Reading an antibody interface on a DUF3006 protein

A phenylalanine sits at the end of a helix, near the C-terminus of a DUF3006 domain-containing protein from Ellagibacter. It belongs to a site that mixes hydrophobic and charged side chains, the target here for an antibody Fv. All complexes below are computer models, and the outcomes are predicted from them, not measured.

Target sequence: MDDAIYVIDRIEEGIAVLVRDSGEKMEVPLSGLPSGAHEGSCLRPCERGFALDEGEEATRKRRIERKLNALFVD

Starting Fv: VH: QVQLVESGGGVVQPGRSLRLSCAASGFASWFSVMHWVRQAPGKGLEWVAVIGSDGGFKYSVDSVKGRFTISRDNSKNTLFLQMNSLRAEDTAVYYCAKVRFRLSVSMGFDVWGQGTTVTVSS VL: QSVLTQPPSVSAAPGQKVTISCSGSSSNIGSFPVSWYQQLPGTAPKLLIYDNNKRSSGIPDRFSGSKSGTSTTLGITGLQTGDEADYYCGTIDKSLMAKVFGGGTKLTVL

Folding the sequences together gives this model.
């Protein structure tokens, strides 16, 4: 499967830990990521490193909240 | 690194109200699912409430439902717990906690505050 | 009383191995991922294990987790005096519609 999306799982001591849905991890200096990158940011590889995908980030946040709503119905 | 600091605890009489705050610092973005967890003196951990990243989704356990309201102000990176009609059984240390984005549907609270103490007694 | 049952206490000597059990049901451990937390005296809880068997960042590999059916186990090898703490399992319970913790286990290192 061609999974081009990484999510920033955490940032520790200037190093971002990127994960794919497969569980594959890589570590990237925060300085090598686009401005505004943060925990939960979605990144697509490109020729110069990574590009932010704010649409994918919003989609994943909505998915998580739908799962929470399905678990905890008021 | 995200740091969480709770405040607003105190000693109050039954039936009174308190508002707890949880301030986040240390990382630029505040778009996490947030939780409140409490611990009565000498007892174990009890999950209290959850709020979605934009504040649209909220849920609380039955024992506090209708009395406690979770909320957030993302412009100030602050989580709140409004506690009304307090009872002796609400006496506890209250922690705010964060689940990393990838862990948000599992119970993996990987950032905790130091807690704020609420004592409800006559 | 929690729907997740842990022994109230366990003990072992430095350097030894200990396991802490957590028993639940199909409505919780049988259906949802489990996490484990360490709480040192006077401090906030700290995540050790998530998704049943994955270590949180910075947790040494002498801590391990496993899950079978409706039970989960935290394993600690090479015990150190600094491991003396309370330990909690945690998961979701679909019947209660809540996140739940076990009652906690006090580990004493003698």
């Amino acid at each position: 499967m061609d999974d081009a999306i990484y999510v920033i799982d955490r940032i520790e001591e200037g190093i971002a830990v990127l994960v794919r849905d497969s569980g594959e991890k890589m570590e990237v200096p925060l300085s090598g990521l686009p401005s505004g990158a943060h925990e939960g940011s979605c990144l697509r590889p490109c020729e110069r490193g990574f590009a932010l995908d704010e649409g994918e980030e919003a989609t994943r946040k909505r998915r998580i909240e739908r799962k929470l709503n399905a678990l905890f119905v008021d | 690194q995200v740091q969480l600091v709770e405040s607003g605890g105190g000693v109050v009489q039954p039936g009174r109200s308190l508002r707890l705050s949880c301030a986040a610092s240390g990382f630029a973005s505040w778009f996490s699912v947030m939780h409140w967890v409490r611990q009565a003196p000498g007892k174990g951990l009890e999950w209290v409430a959850v709020i979605g990243s934009d504040g649209g989704f909220k849920y609380s356990v039955d024992s506090v439902k209708g009395r406690f309201t979770i909320s957030r102000d993302n412009s100030k990176n602050t989580l709140f717990l409004q506690m009304n009609s307090l009872r002796a059984e609400d006496t506890a240390v209250y922690y705010c906690a964060k689940v990393r984005f990838r862990l948000s549907v599992s119970m993996g609270f990987d950032v905790w505050g130091q807690g704020t103490t609420v004592t409800v007694s006559s | 009383q929690s729907v997740l049952t842990q022994p109230p206490s366990v003990s072992a000597a430095p350097g030894q191995k200990v396991t802490i059990s957590c028993s639940g049901s199909s409505s919780n451990i049988g259906s949802f991922p489990v996490s484990w937390y360490q709480q040192l005296p006077g401090t906030a809880p700290k995540l050790l294990i998530y998704d049943n068997n994955k270590r949180s960042s910075g947790i040494p590999d002498r801590f391990s987790g496993s899950k079978s059916g409706t039970s989960t186990t935290l394993g600690i090898t090479g015990l150190q005096t600094g491991d003396e703490a309370d330990y909690y399992c945690g998961t979701i319970d679909k019947s209660l519609m809540a996140k739940v913790f076990g009652g906690g286990t006090k580990l004493t290192v003698l």

HC and LC mark the antibody's heavy and light chains, and numbering is sequential along each chain. Each variant is built on and compared with the working design, the best so far, which changes only when a variant ranks better.

What does HC R100E with LC M97V do? Prediction: it ranks worse. HC R100 forms salt bridges with target E12 and E39, so a glutamate plausibly meets repulsion. No reliable pose emerges, though, and the LC mutation may contribute.

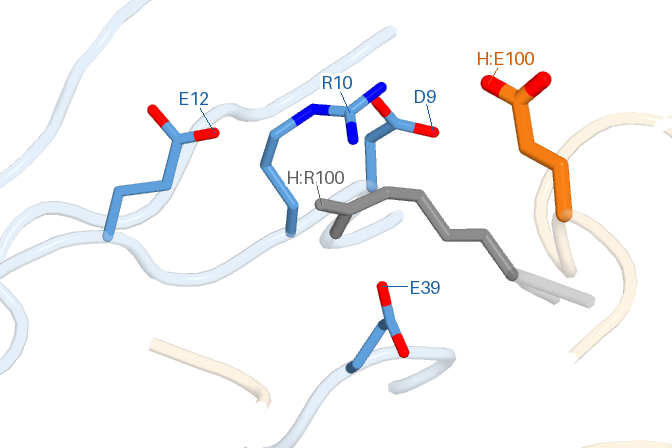
HC R100E near target D9, R10, E12 and E39, with the old side chain gray, the new one orange and target residues blue. Here and below, any dashes link polar atoms that lie close in one sampled model; some don't hold up in repeat predictions, and the text doesn't count them.

How does HC F57T/R100K/S104Y fare? Prediction: it binds worse. Lysine keeps the charge, but threonine removes a ring that lies against target L68, N69 and F72. With the new complex uncertain, no single mutation can be blamed.

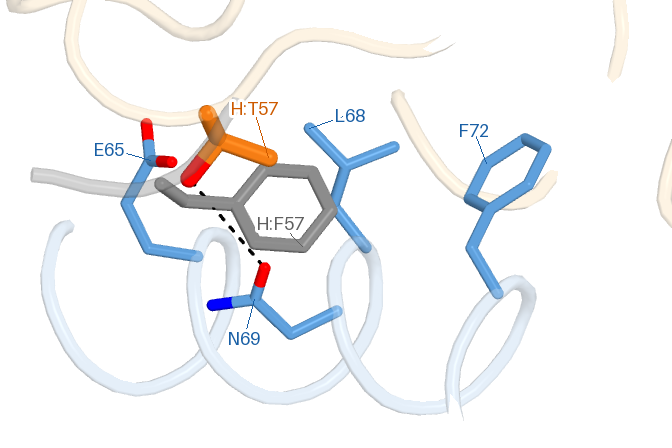
HC F57T with target E65, L68, N69 and F72.

What about LC F32W/A98G? Prediction: the pair is neutral and is not kept. Either aromatic rests on target L71, while LC position 98 only grazes target F72 before and after.

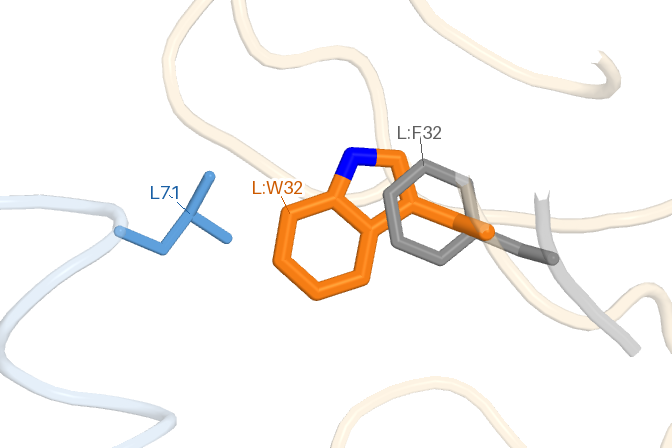
LC F32W beside target L71.

What follows from HC D54R/R100E? Prediction: it is strongly deleterious. Replacing HC D54 could ease repulsion from target E65, but the second charge reversal again sacrifices the salt bridges of HC R100. The model settles on no clear arrangement.

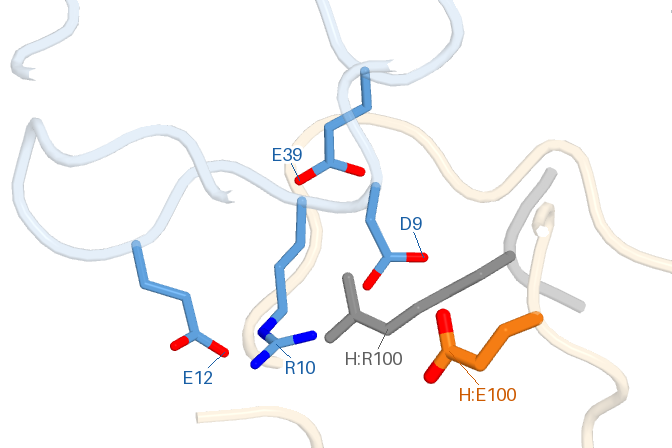
HC R100E with target D9, R10, E12 and E39.

Where does HC F31W/G52Y/S104Y land? Prediction: it ranks far worse. The original residues sit by target K61, E65 and I64, respectively, and every replacement is larger. Crowding is a reasonable guess, without a dependable structure to confirm it.

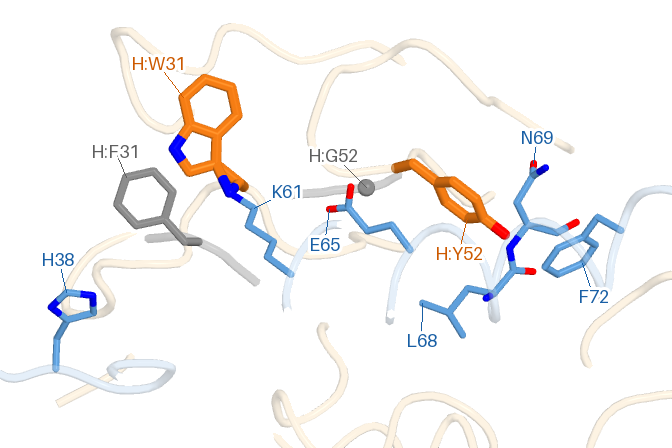
HC F31W/G52Y with target H38, K61, E65, L68, N69 and F72.

And HC S29F/F31S? Prediction: it ranks better and becomes the working design. HC position 29 loses its contact with target H38, which HC A28 picks up, and HC S31 merely brushes target K61, where the ring had rested. HC V33 and F57 gain contact with target E65, but other packing is lost, so the contacts do not clearly explain the gain.

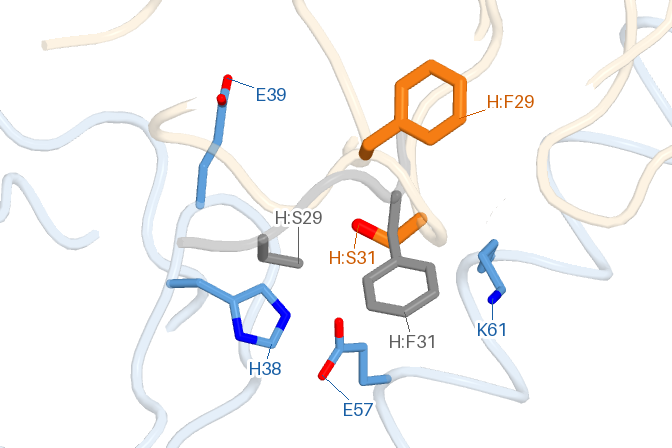
HC S29F/F31S with target H38, E39, E57 and K61.

What happens with HC W30S/L103G? Prediction: binding is far worse. HC L103 leans on target V7, while HC W30 only skims target H38 and K61. The variant cannot be placed reliably; lost packing or looser loops could be responsible.

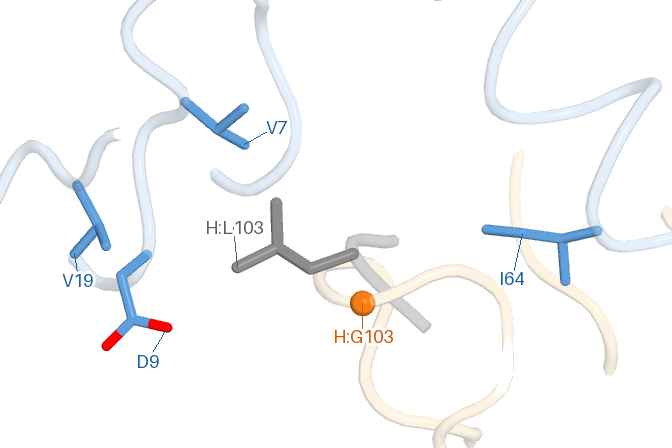
HC L103G with target V7, D9, V19 and I64.

How about HC F57N/Y59W? Prediction: it is highly unfavorable. HC F57 covers target E65, L68 and N69, and HC Y59 meets target F72. A small amide and a bulkier ring may fit this helix poorly, although their positions are unresolved.

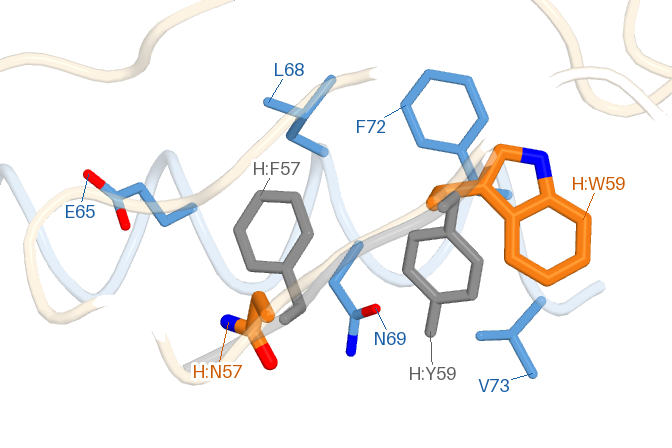
HC F57N/Y59W, overlaid on the earlier pose, with target E65, L68, N69, F72 and V73.

What does HC W30N with LC A98E bring? Prediction: it ranks far worse. Both original residues make only glancing contact and the variant has no trustworthy pose, so contacts explain little. The tryptophan might support its own loop.

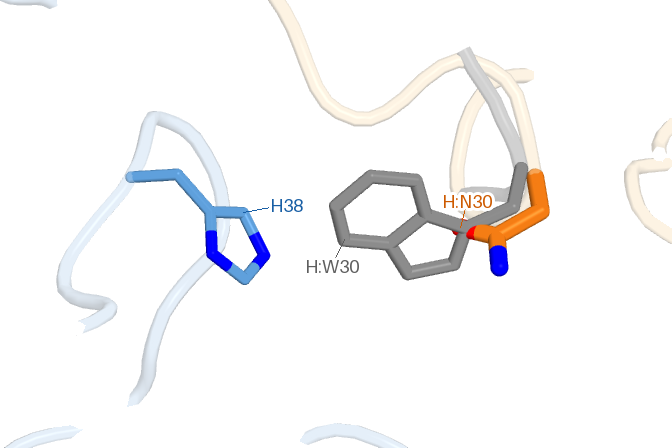
HC W30N beside target H38.

How does HC S104M/V105L compare? Prediction: it is beneficial, and both mutations join the working design. HC M104 packs against target I64, which serine hardly reached. HC L105 spans target I64, K67 and L68, where valine met only the lysine. Longer hydrophobic side chains appear to fill the space along this helix better.

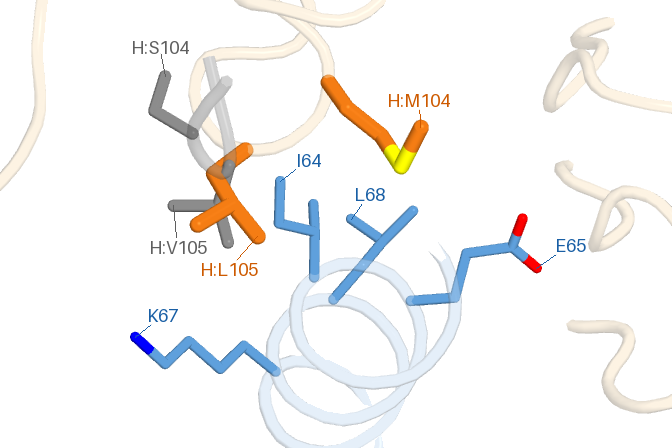
HC S104M/V105L with target I64, E65, K67 and L68.

What comes of HC G52K/S53R/M104G? Prediction: it is strongly unfavorable. Positive charges near target E65 look attractive, but HC S53 already hydrogen-bonds to it, and long side chains may not fit. Glycine also removes the methionine lying on target I64. The new geometry is uncertain.

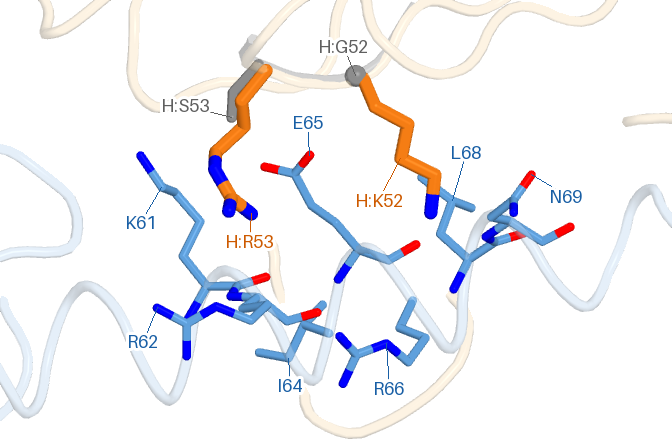
HC G52K/S53R, overlaid on the earlier pose, with target K61, R62, I64, E65, R66, L68 and N69.

Where does HC S31D/Y59M/F101I rank? Prediction: it ranks far worse. The variant, which has no well-defined pose, gives up the HC Y59 ring on target F72 and the HC F101 ring among target V7, G40, R60, K61 and I64. The aspartate may also be repelled by target E39 and E57.

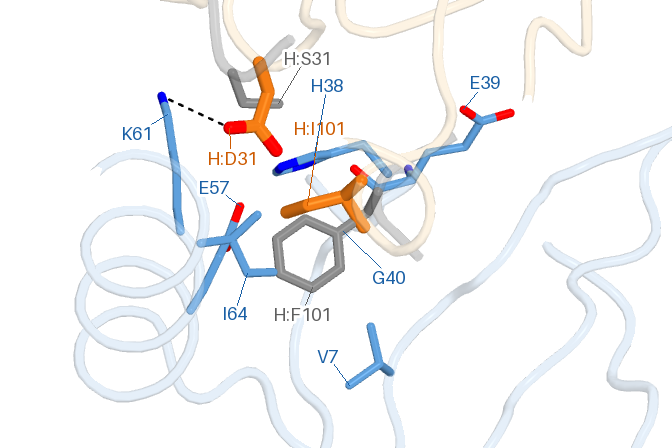
HC S31D/F101I with target V7, H38, E39, G40, E57, K61 and I64.

What is the effect of HC R100N/M104G? Prediction: it binds worse. In the working design, HC R100 forms a salt bridge with target D9; asparagine instead hydrogen-bonds to target E39. HC positions 104 and 105 both lose their packing on target I64. Either loss could matter.

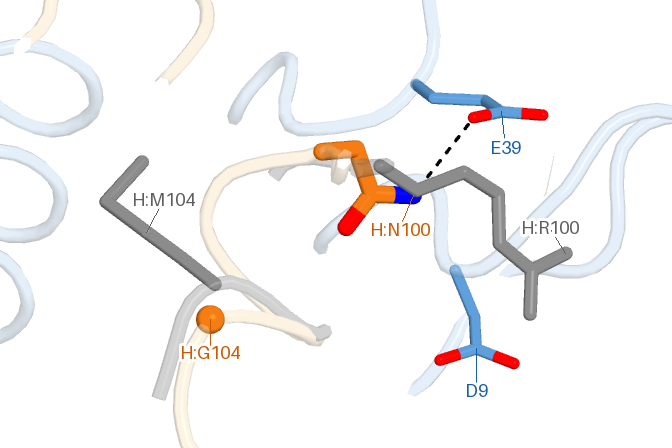
HC R100N/M104G, with the old binder overlaid on the new pose, near target D9 and E39.

What about HC F101L with LC M97Q? Prediction: it ranks about the same, and the working design stands. Of the ring's partners, leucine retains only target I64. The glutamine stays on target F72 and adds a hydrogen bond to target D74, perhaps offsetting that loss.

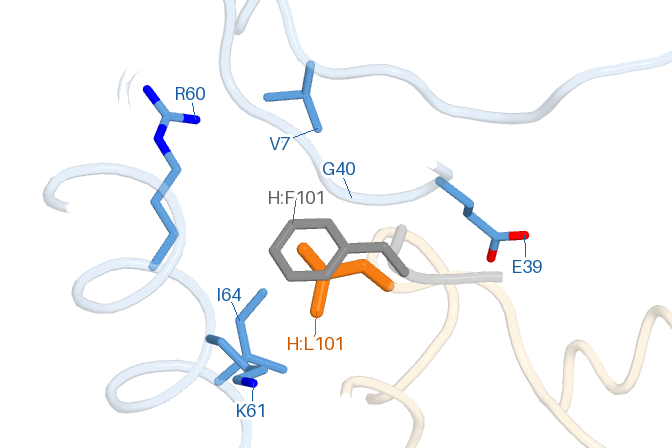
HC F101L with target V7, E39, G40, R60, K61 and I64.

How does HC W30P/F57Y/L105R do? Prediction: it is severely deleterious. Arginine puts a positive charge where leucine nestles among target I64, K67 and L68, and proline may distort the loop by target H38. Without a credible pose, neither effect can be separated from the added tyrosine hydroxyl.

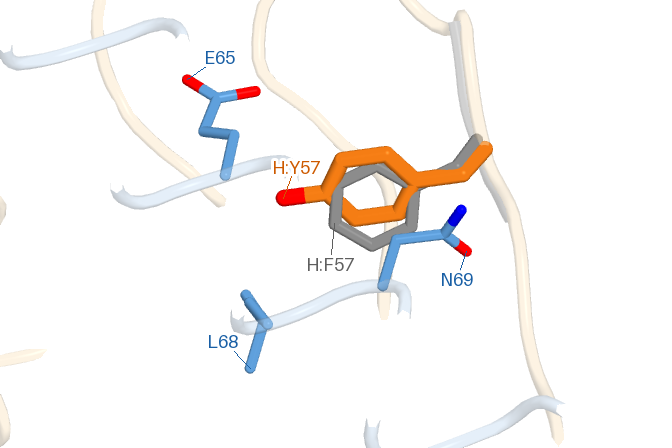
HC F57Y, overlaid on the earlier pose, with target E65, L68 and N69.

And HC V33L/K98V/F101W? Prediction: it binds far worse. The tryptophan still lies against target V7, G40 and I64, and HC L33 keeps target L68 while losing target E65. The salt bridges from HC K98 to target E39 and from HC R100 to target D9 both vanish, a plausible source of the decline.

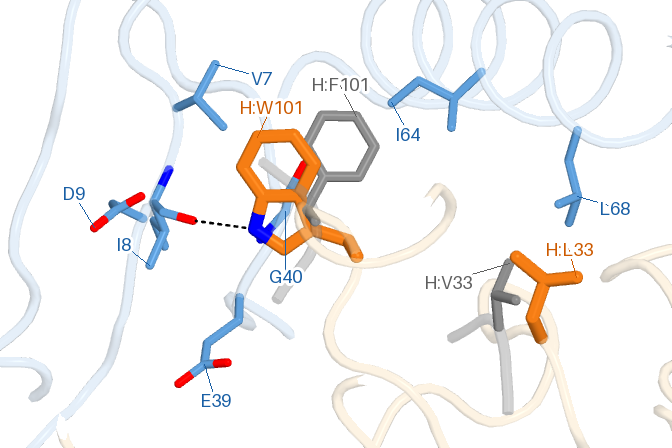
HC V33L/F101W with target V7, I8, D9, E39, G40, I64 and L68.

What does HC S31F/F101W with LC I92V yield? Prediction: it is favorable, and all three mutations are kept. The restored HC F31 packs against target H38, G40, E57 and K61, where serine made only light contact. HC W101 retains the phenylalanine's partners and adds packing on target E39, while LC V92 settles onto target L71. Broader coverage probably helps, though the credit cannot be divided.

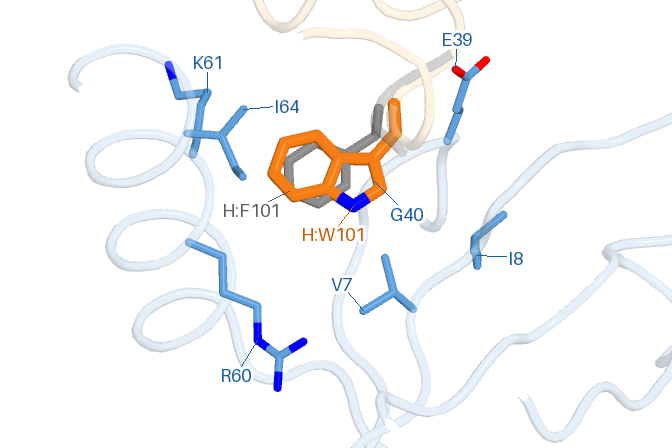
HC F101W with target V7, I8, E39, G40, R60, K61 and I64.

This variant is the best overall and is predicted to bind far better than the start. It carries HC S29F/F101W/S104M/V105L and LC I92V, with HC position 31 back at its original phenylalanine.

Final Fv: VH: QVQLVESGGGVVQPGRSLRLSCAASGFAFWFSVMHWVRQAPGKGLEWVAVIGSDGGFKYSVDSVKGRFTISRDNSKNTLFLQMNSLRAEDTAVYYCAKVRWRLMLSMGFDVWGQGTTVTVSS VL: QSVLTQPPSVSAAPGQKVTISCSGSSSNIGSFPVSWYQQLPGTAPKLLIYDNNKRSSGIPDRFSGSKSGTSTTLGITGLQTGDEADYYCGTVDKSLMAKVFGGGTKLTVL

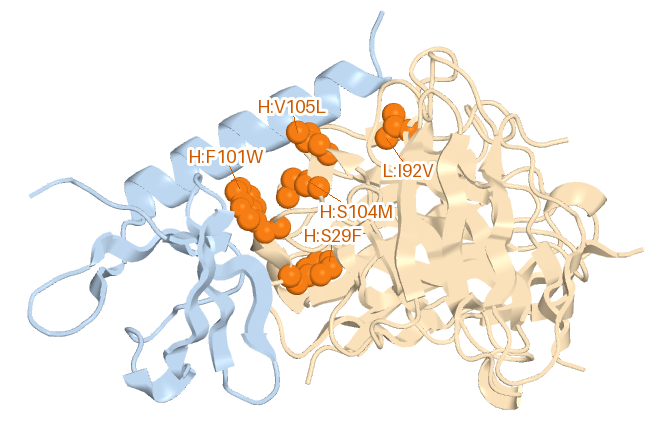
The final complex, with the target pale blue, the antibody pale orange and side chains that differ from the start as orange spheres.

What does this target want? The predictions favor hydrophobic cover along its helix: HC M104 and L105 over target I64, HC F57 on target L68, HC Y59 and W47 on target F72, and LC F32 and V92 on target L71. They also favor an aromatic at HC position 101, between target V7 and the helix, although leucine is tolerated alongside LC M97Q.

Around that core, the models prefer positive HC K98 and R100 facing target E39 and D9, and a small hydrogen-bonding HC S53 at target E65. They disfavor variants with an acid at HC position 100, bulk at HC position 52, glycine or tyrosine at HC position 104, arginine at HC position 105, or a replacement for HC W30 or F57. Because every variant combines mutations, each of these single-position preferences remains an inference.